Minibinder design against a Flavobacteriaceae nuclear transport factor 2 family protein

The site on this target, a nuclear transport factor 2 family protein from Flavobacteriaceae, is a stretch of β-sheet and its bordering loops, where aliphatic and aromatic side chains lie among charged and polar ones. A binder has to cover the nonpolar surface without stranding the polar groups that it screens from water. All structures and mutation effects here are inferred from computed models of the interface, not measured.

Target sequence: MNPKKVLAKKYFIAFHNGNINEVHSYLTEDCMVQYGIEKPIKAREFFKQTAVMISTLKFETRNFYTSPNSNKVLVDFSYTTPNTEKDTSKTIDAIDIISFDRNNKIKNITVIPNQ

Starting design: GYTAEQVGDVVAFLDRPEHGNIEKTVDLVLAFLRGLRVETAREALAEETDPQKREVIRRLIERVEERERQ

The two are predicted to dock like this:
Amino acid sequence: MNPKKVLAKKYFIAFHNGNINEVHSYLTEDCMVQYGIEKPIKAREFFKQTAVMISTLKFETRNFYTSPNSNKVLVDFSYTTPNTEKDTSKTIDAIDIISFDRNNKIKNITVIPNQ
Amino acid sequence: GYTAEQVGDVVAFLDRPEHGNIEKTVDLVLAFLRGLRVETAREALAEETDPQKREVIRRLIERVEERERQ
Repeated sequence: MNPKKVLAKKYFIAFHNGNINEVHSYLTEDCMVQYGIEKPIKAREFFKQTAVMISTLKFETRNFYTSPNSNKVLVDFSYTTPNTEKDTSKTIDAIDIISFDRNNKIKNITVIPNQ
Repeated sequence: GYTAEQVGDVVAFLDRPEHGNIEKTVDLVLAFLRGLRVETAREALAEETDPQKREVIRRLIERVEERERQ
């Protein structure tokens, strides 16, 4: 069993449940997050800025893909935005590319939304 | 939609020897990049220099063109 795939699943469960301290336990101190085409920022700053919005999303994870000798896990998922007075709910397909360091800590998360 | 750089990143990850052949790689790319537009795939080809990855992207373009004609 690929340990990076197991760790990516644990990260996603913690992230989806809003368990931010647990999320950071999987990450390197200098872990970077890049959402779409935006400039990468530190994961601590990303989760601090987005925690409230993330808590309103519903996630569906469809597949985790990995290969031998890769330091990456590809995650196929979607997130669904809440219905509000201003905006109708919509579901957005997305991909995470999760990169691990030599100690099996996540050092980079690239989120590719299909928007 | 996706950007050309994002397409390149997904291709680079999924283009693996253990997949066995180029068509399996292309199937996976299309499964992950739902709704990929031909214009974006063409931009990705223009930016890619690795011959193996270029061939994956060429096949991807053909598949997306066929899909868009339907």

The binder is a 70-residue helical protein. In the starting model, its Phe13 lies against target residues Tyr65, Thr66, Lys72, Val73 and Leu74, and its Phe32 against Asp76 and Ile95. Nearer its N-terminus, Tyr2 and Gln6 rest on target Ile112. Each candidate is made from the working design, the best so far, and replaces it only if predicted to be better.

Candidate 1. Y2D/F32Y is predicted to be deleterious. The binder loses the N-terminal ring that covered target Ile112, and the helix 2 ring that lay on target Asp76 and Ile95 gains a hydroxyl. Both mutations add polarity next to an isoleucine, which may be costly, but the candidate cannot be placed reliably enough to read its contacts. The starting design stays.

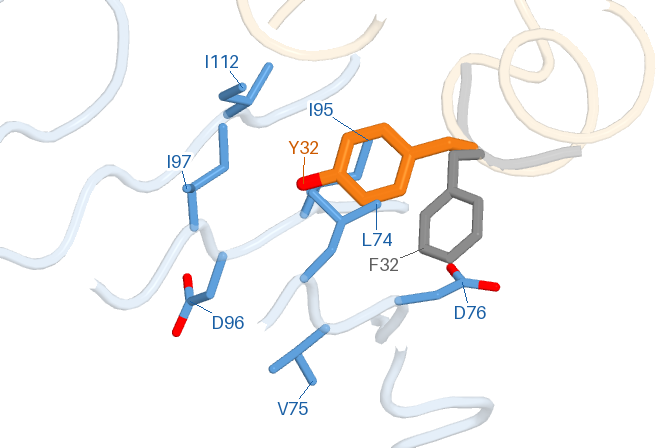
F32Y near target Leu74, Asp76 and Ile95, with the variant overlaid on the earlier pose (old side chain gray, new orange, target residues blue). The close-ups each come from a single predicted structure, whose polar contacts are dashed; the text counts only contacts that most of the models share.

Candidate 2. R16E is predicted to be beneficial and enters the working design. In binder helix 1, Arg16 only grazed the target's loop residue Ser67, whereas glutamate packs against it and forms a hydrogen bond. A shorter side chain with a good acceptor seems to suit the serine. Binder Phe32 also picks up target Tyr65.

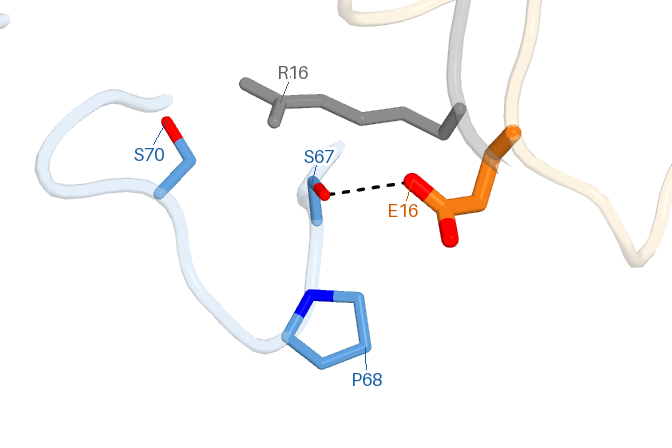
R16E beside target Ser67, Pro68 and Ser70.

Candidate 3. The prediction for L14M/P17A is beneficial, and both mutations are kept. Binder Met14 lies on target Tyr65 as leucine did, while Ala17 brushes target Thr66 and Ser67, where proline had no consistent contact. Flexible methionine may fit the ring better, and alanine restores a backbone NH to helix 1. This pair alone cannot separate the two effects.

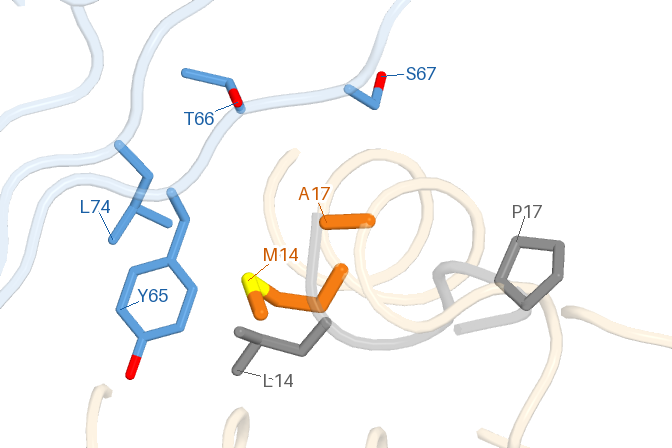
L14M/P17A with target Tyr65, Thr66, Ser67 and Leu74.

Candidate 4. R37K/R42K is also predicted to be beneficial and is carried forward. The mutations fall in a binder loop and in helix 3, and both preserve the positive charge. Neither position touches the target consistently before or after, so the contacts do not explain the gain.

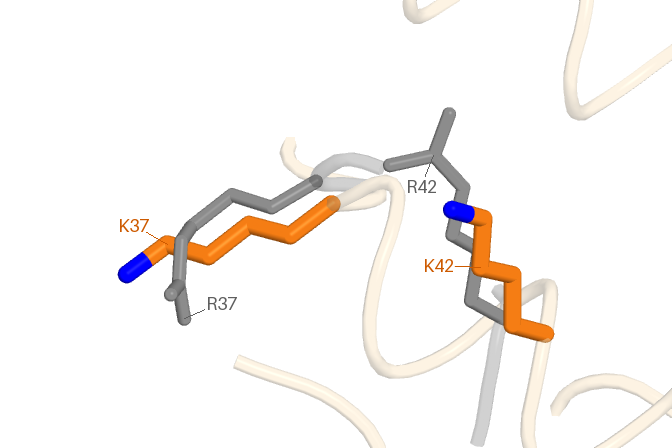
R37K/R42K, with no target residue near enough to show.

Candidate 5. L28I has a deleterious predicted effect and is dropped. Neither side chain holds a contact with the target from this spot in helix 2. Binder Phe32 gains packing on target Tyr65 and Leu74, but binder Glu5 loses its salt bridge to target Lys72, and helix 1 loses packing on Lys72 and Thr110. The β-branched isoleucine may alter how the binder's helices sit together.

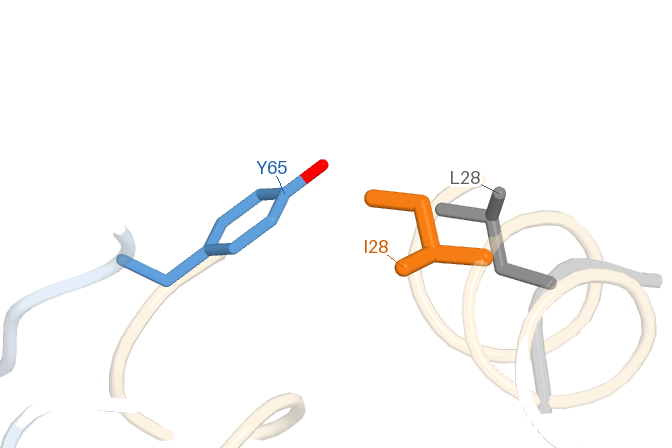
L28I near target Tyr65.

Candidate 6. F32Q is predicted to be deleterious, so phenylalanine stays. Glutamine hydrogen-bonds to target Asp76, still touches Ile95 and preserves the backbone hydrogen bond to Asn114. Elsewhere, binder Phe13 loses target Val73. The new polar contact apparently does not make up for removing a broad nonpolar ring from the sheet.

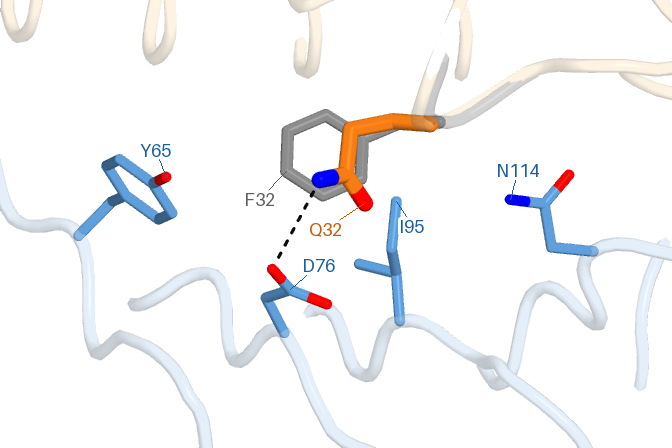
F32Q with target Tyr65, Asp76, Ile95 and Asn114.

Candidate 7. For A17N the prediction is deleterious, and alanine is retained. In the working design, binder Ala17 now rests on target Tyr65, and asparagine does the same without adding a hydrogen bond to the target. An unpaired amide and a lower helix propensity are plausible costs.

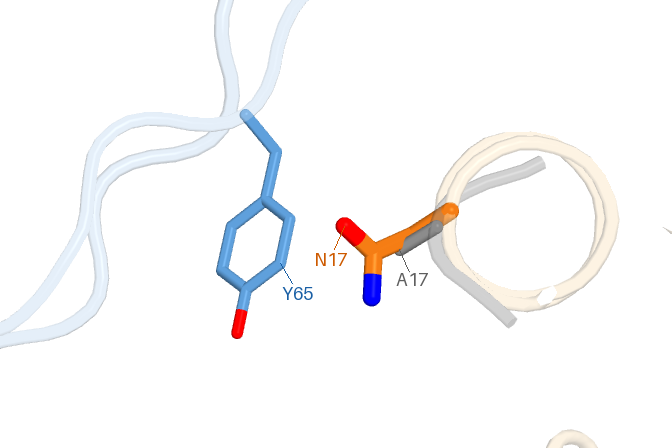
A17N beside target Tyr65.

Candidate 8. Q6Y is predicted to be strongly deleterious and is discarded. Binder Gln6, in helix 1, hydrogen-bonds to the backbone of target Gly36 and packs on Thr110 and Ile112. With tyrosine there is no reliable binding pose. The rigid ring may be too bulky for a space that a slender polar side chain can fill.

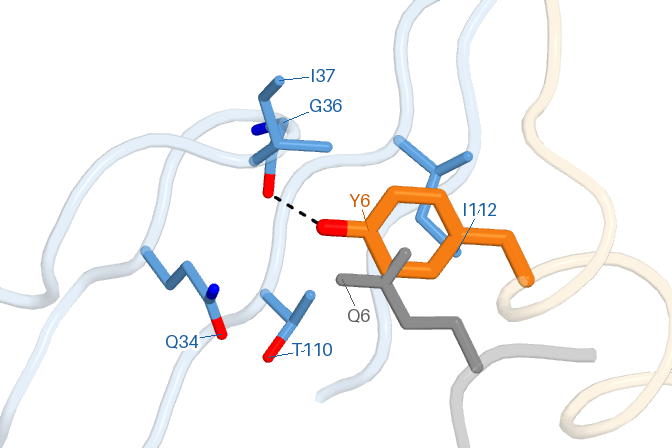
Q6Y among target Gln34, Gly36, Ile37, Thr110 and Ile112.

Candidate 9. The reversal E16R comes out as strongly deleterious in the prediction. Arginine still packs on target Ser67 but lacks glutamate's hydrogen bond, and binder Gln6 loses target Thr110. Glutamate stays, having now been favored over arginine in two sequence backgrounds.

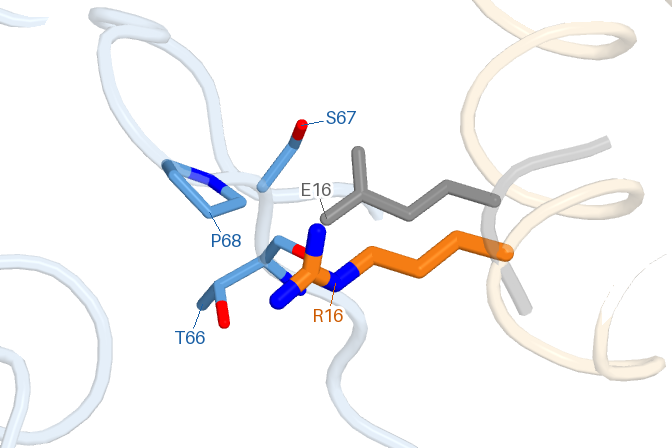
E16R next to target Thr66, Ser67 and Pro68.

Candidate 10. M14L, another reversal, is predicted to be strongly deleterious and is not adopted. Binder Met14 spans target Tyr65 and Leu74, while leucine reaches only Tyr65. Binder Phe32 gains contact with both, but the Glu5 salt bridge to target Lys72 disappears. This isolates one half of candidate 3 and suggests that methionine's longer, unbranched chain matters in its own right.

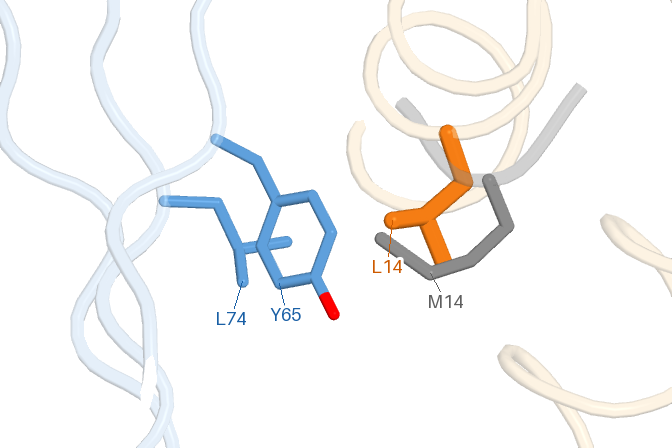
M14L with target Tyr65 and Leu74.

Candidate 11. M14Q likewise has a strongly deleterious predicted effect, leaving methionine in place. Glutamine is similar in length, yet it too keeps target Tyr65 and loses Leu74. The salt bridge from binder Arg34 to target Asp93 also goes. Taken with the leucine result, this suggests that the position needs both reach and a nonpolar tip.

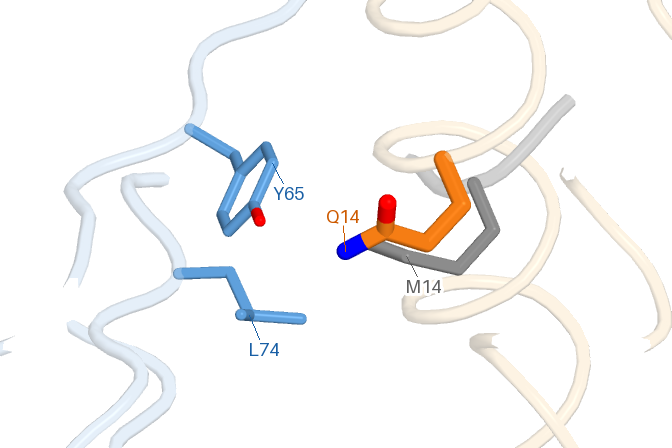
M14Q facing target Tyr65 and Leu74.

Candidate 12. D9Q is predicted to be beneficial and joins the working design. Binder Asp9, in helix 1, formed a salt bridge with target Lys72. With glutamine the pose shifts, and the side chain only skims target Gln34, Ile97, Thr110 and Ile112. Binder Glu5 also lets go of Lys72, and Gln6 of Gly36 and Thr110. In exchange, the backbone of binder Gly1 hydrogen-bonds to target Asn114 and Gln115, and Tyr2 packs on Asn114. The gain probably reflects this new seating more than glutamine's own light contacts.

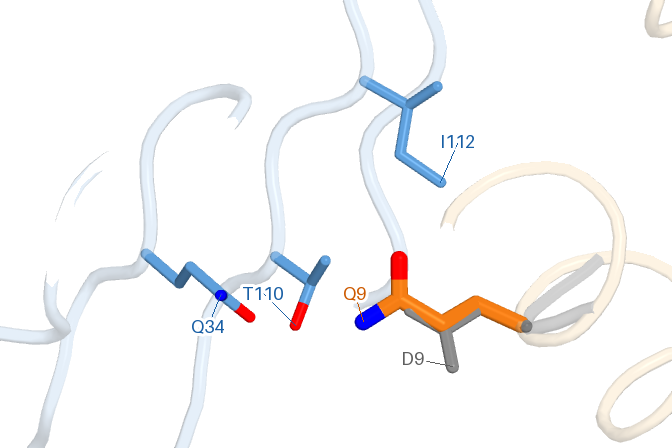
D9Q near target Gln34, Thr110 and Ile112, with the old binder overlaid on the new pose.

Candidate 13. Q9N/L28I is predicted to be strongly deleterious and is set aside. The shorter Asn9 grazes only target Ile97, while Ile28 packs on target Tyr65, as Leu28 does in the shifted pose. Binder Phe13 loses Ile97, Glu16 loses the salt bridge it now makes with target Lys72, and Ala17 loses a backbone hydrogen bond to target Ser67. Since L28I was unfavorable alone, the loss cannot be assigned to asparagine.

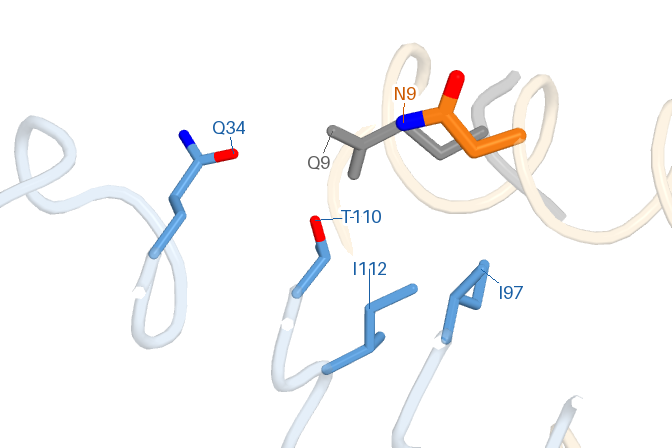
Q9N with target Gln34, Ile97, Thr110 and Ile112.

Candidate 14. A deleterious effect is predicted for D15F, so aspartate remains. Neither residue engages the target from this helix 1 position, and the ring finds no target surface to cover. The neighboring binder residues Phe13, Glu16 and Ala17 lose the same contacts as in candidate 13, despite some new packing elsewhere. Any effect on the interface appears indirect.

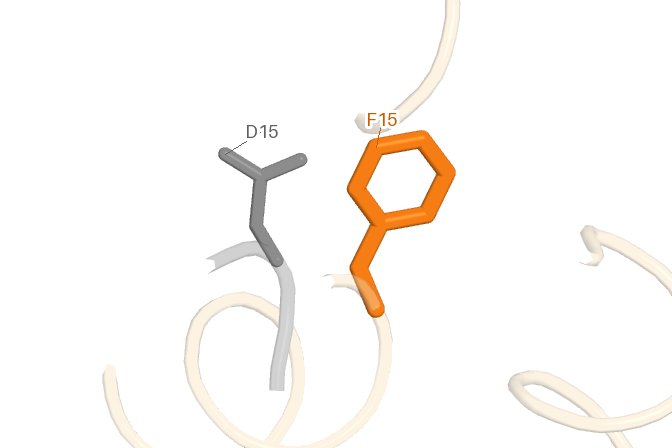
D15F, with no target residue within drawing range.

Candidate 15. L28I/E62A is predicted to be strongly deleterious, and neither mutation is kept. Binder position 28 still packs on target Tyr65, and position 62, in helix 4, stays clear of the target. Binder Phe13 loses target Ile97, and binder Arg34 loses target Arg62. Every candidate containing Ile28 has fared worse, though E62A may contribute here.

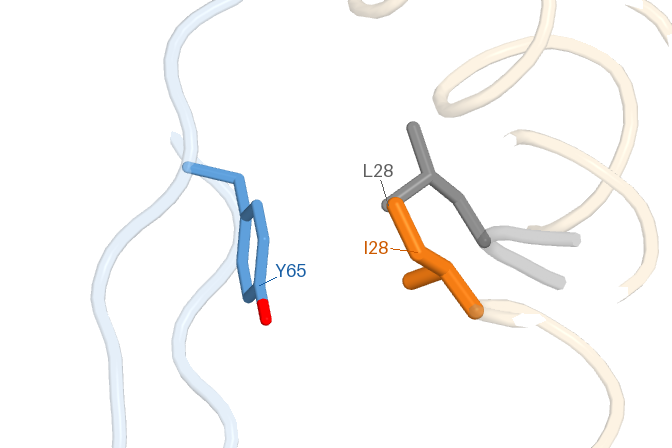
L28I against target Tyr65.

Candidate 16. Q6E/A17M is predicted to be neutral, leaving the working design unchanged. Binder Glu6 rests on target Ile112 as glutamine did. Met17 gives up alanine's backbone hydrogen bond to target Ser67 but packs on Tyr65, Thr66 and Ser70. Either both mutations are tolerated or their effects cancel.

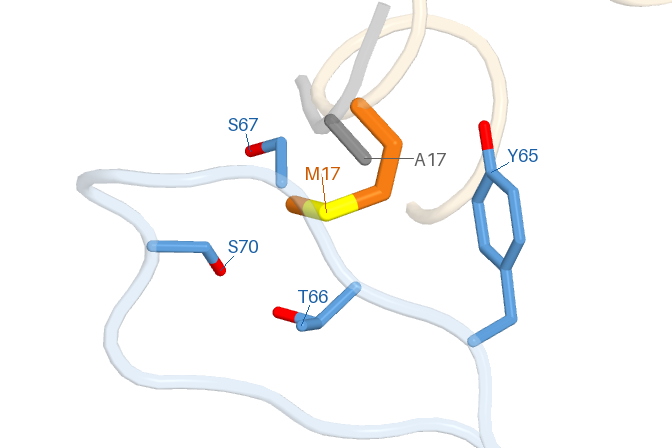
A17M with target Tyr65, Thr66, Ser67 and Ser70.

Candidate 17. For A17L/H19N, the predicted effect is strongly deleterious, and the pair is dropped. Binder Leu17 keeps the backbone hydrogen bond to target Ser67 and adds packing on Tyr65. In the following loop, Asn19 loses histidine's slight contact with Ser67. Binder Phe13 comes off target Tyr65 and Val73, so leucine may be crowding it, although H19N could also be responsible.

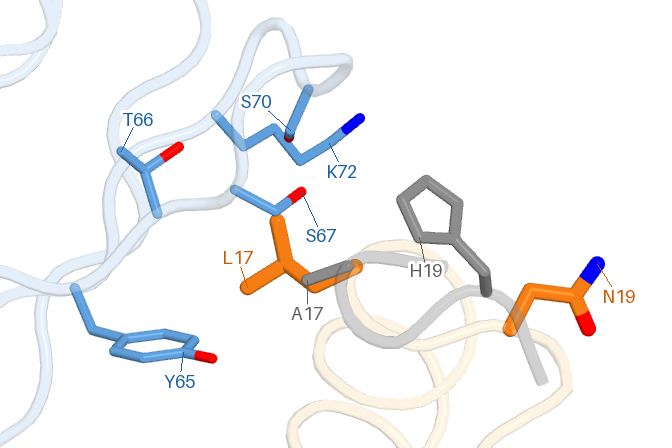
A17L/H19N near target Tyr65, Thr66, Ser67, Ser70 and Lys72.

Candidate 18. Y2D/F32Y, applied now to the current working design, is predicted to be strongly deleterious and is not kept. Binder Tyr32 retains the packing on target Tyr65, Leu74 and Asp76 and adds hydrogen bonds to Asn63 and Asn114. Asp2, however, scarcely reaches target Ile112 and Asn114, and binder Gly1 loses its hydrogen bonds. The contacts point toward the N-terminus as the cause, but neither mutation is tested alone.

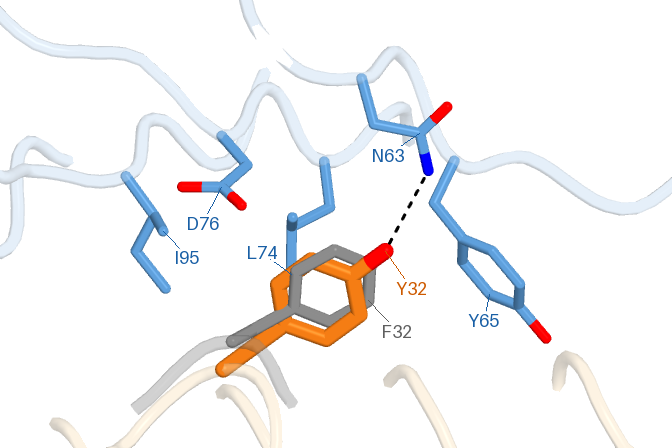
F32Y among target Asn63, Tyr65, Leu74, Asp76 and Ile95.

Candidate 19. Y2F is predicted to be deleterious, so tyrosine stays. Phenylalanine covers target Ile112 but loses Asn114, as does the backbone of binder Gly1. Binder Gln6 regains its hydrogen bond to target Gly36, while Glu16 loses its salt bridge to target Lys72. The hydroxyl seems to help seat the N-terminus, though it shows no hydrogen bond to the target itself.

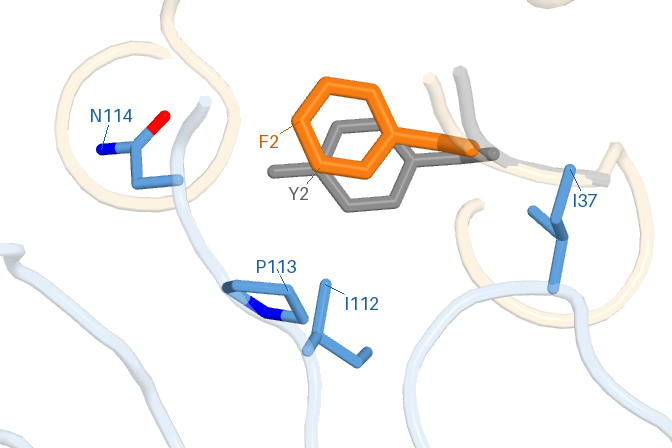
Y2F near target Ile37, Ile112, Pro113 and Asn114, with the old binder overlaid on the new pose.

The best design overall is candidate 12, which carries D9Q/L14M/R16E/P17A/R37K/R42K. Its interface is modelled with confidence and is predicted to be far better than that of the starting design.

Final design: GYTAEQVGQVVAFMDEAEHGNIEKTVDLVLAFLRGLKVETAKEALAEETDPQKREVIRRLIERVEERERQ

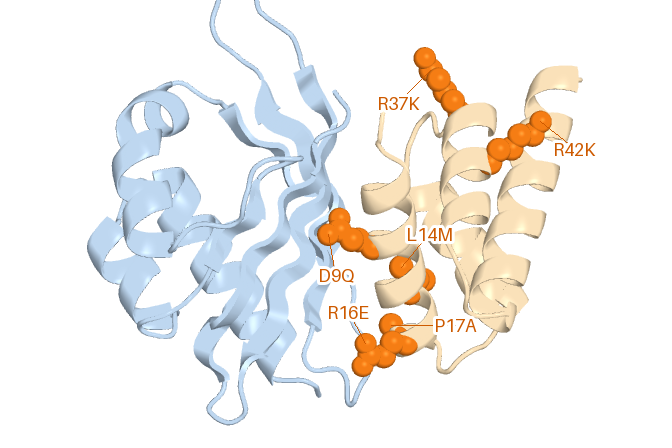
The final complex, with the target pale blue, the binder pale orange and side chains that differ from the start as orange spheres.

The predictions favor a nonpolar core over the target's sheet, centered on Tyr65 and Leu74. Binder Phe13 covers both and extends to Lys72, Val73 and Ile97, although no substitution tests it. Met14, Leu28 and Phe32 also gather on Tyr65. Position 14 appears to need a long, flexible, nonpolar side chain, position 28 prefers leucine to isoleucine, and position 32 prefers an aromatic ring to an amide.

Around that core, the models favor polar partners. Glutamate at binder position 16 pairs with target Lys72, and alanine suffices at 17, whose backbone bonds to target Ser67. Binder Glu18 hydrogen-bonds to Tyr65, and Arg34 pairs with target Asp76 despite lying near the like-charged Arg62, though neither is varied. Toward the target's C-terminal end, the favored arrangement has glutamine at binder position 9, a slender side chain at 6 and tyrosine at 2, covering Ile112 and letting Gly1 meet Asn114 and Gln115.

The predictions argue against a bulky ring at binder position 6, arginine at 16, asparagine at 17 and a phenylalanine at 15 that has no target surface to cover. They also caution against judging a mutation by one polar contact: F32Q gains a hydrogen bond and fares worse, while D9Q gives up a salt bridge and fares better.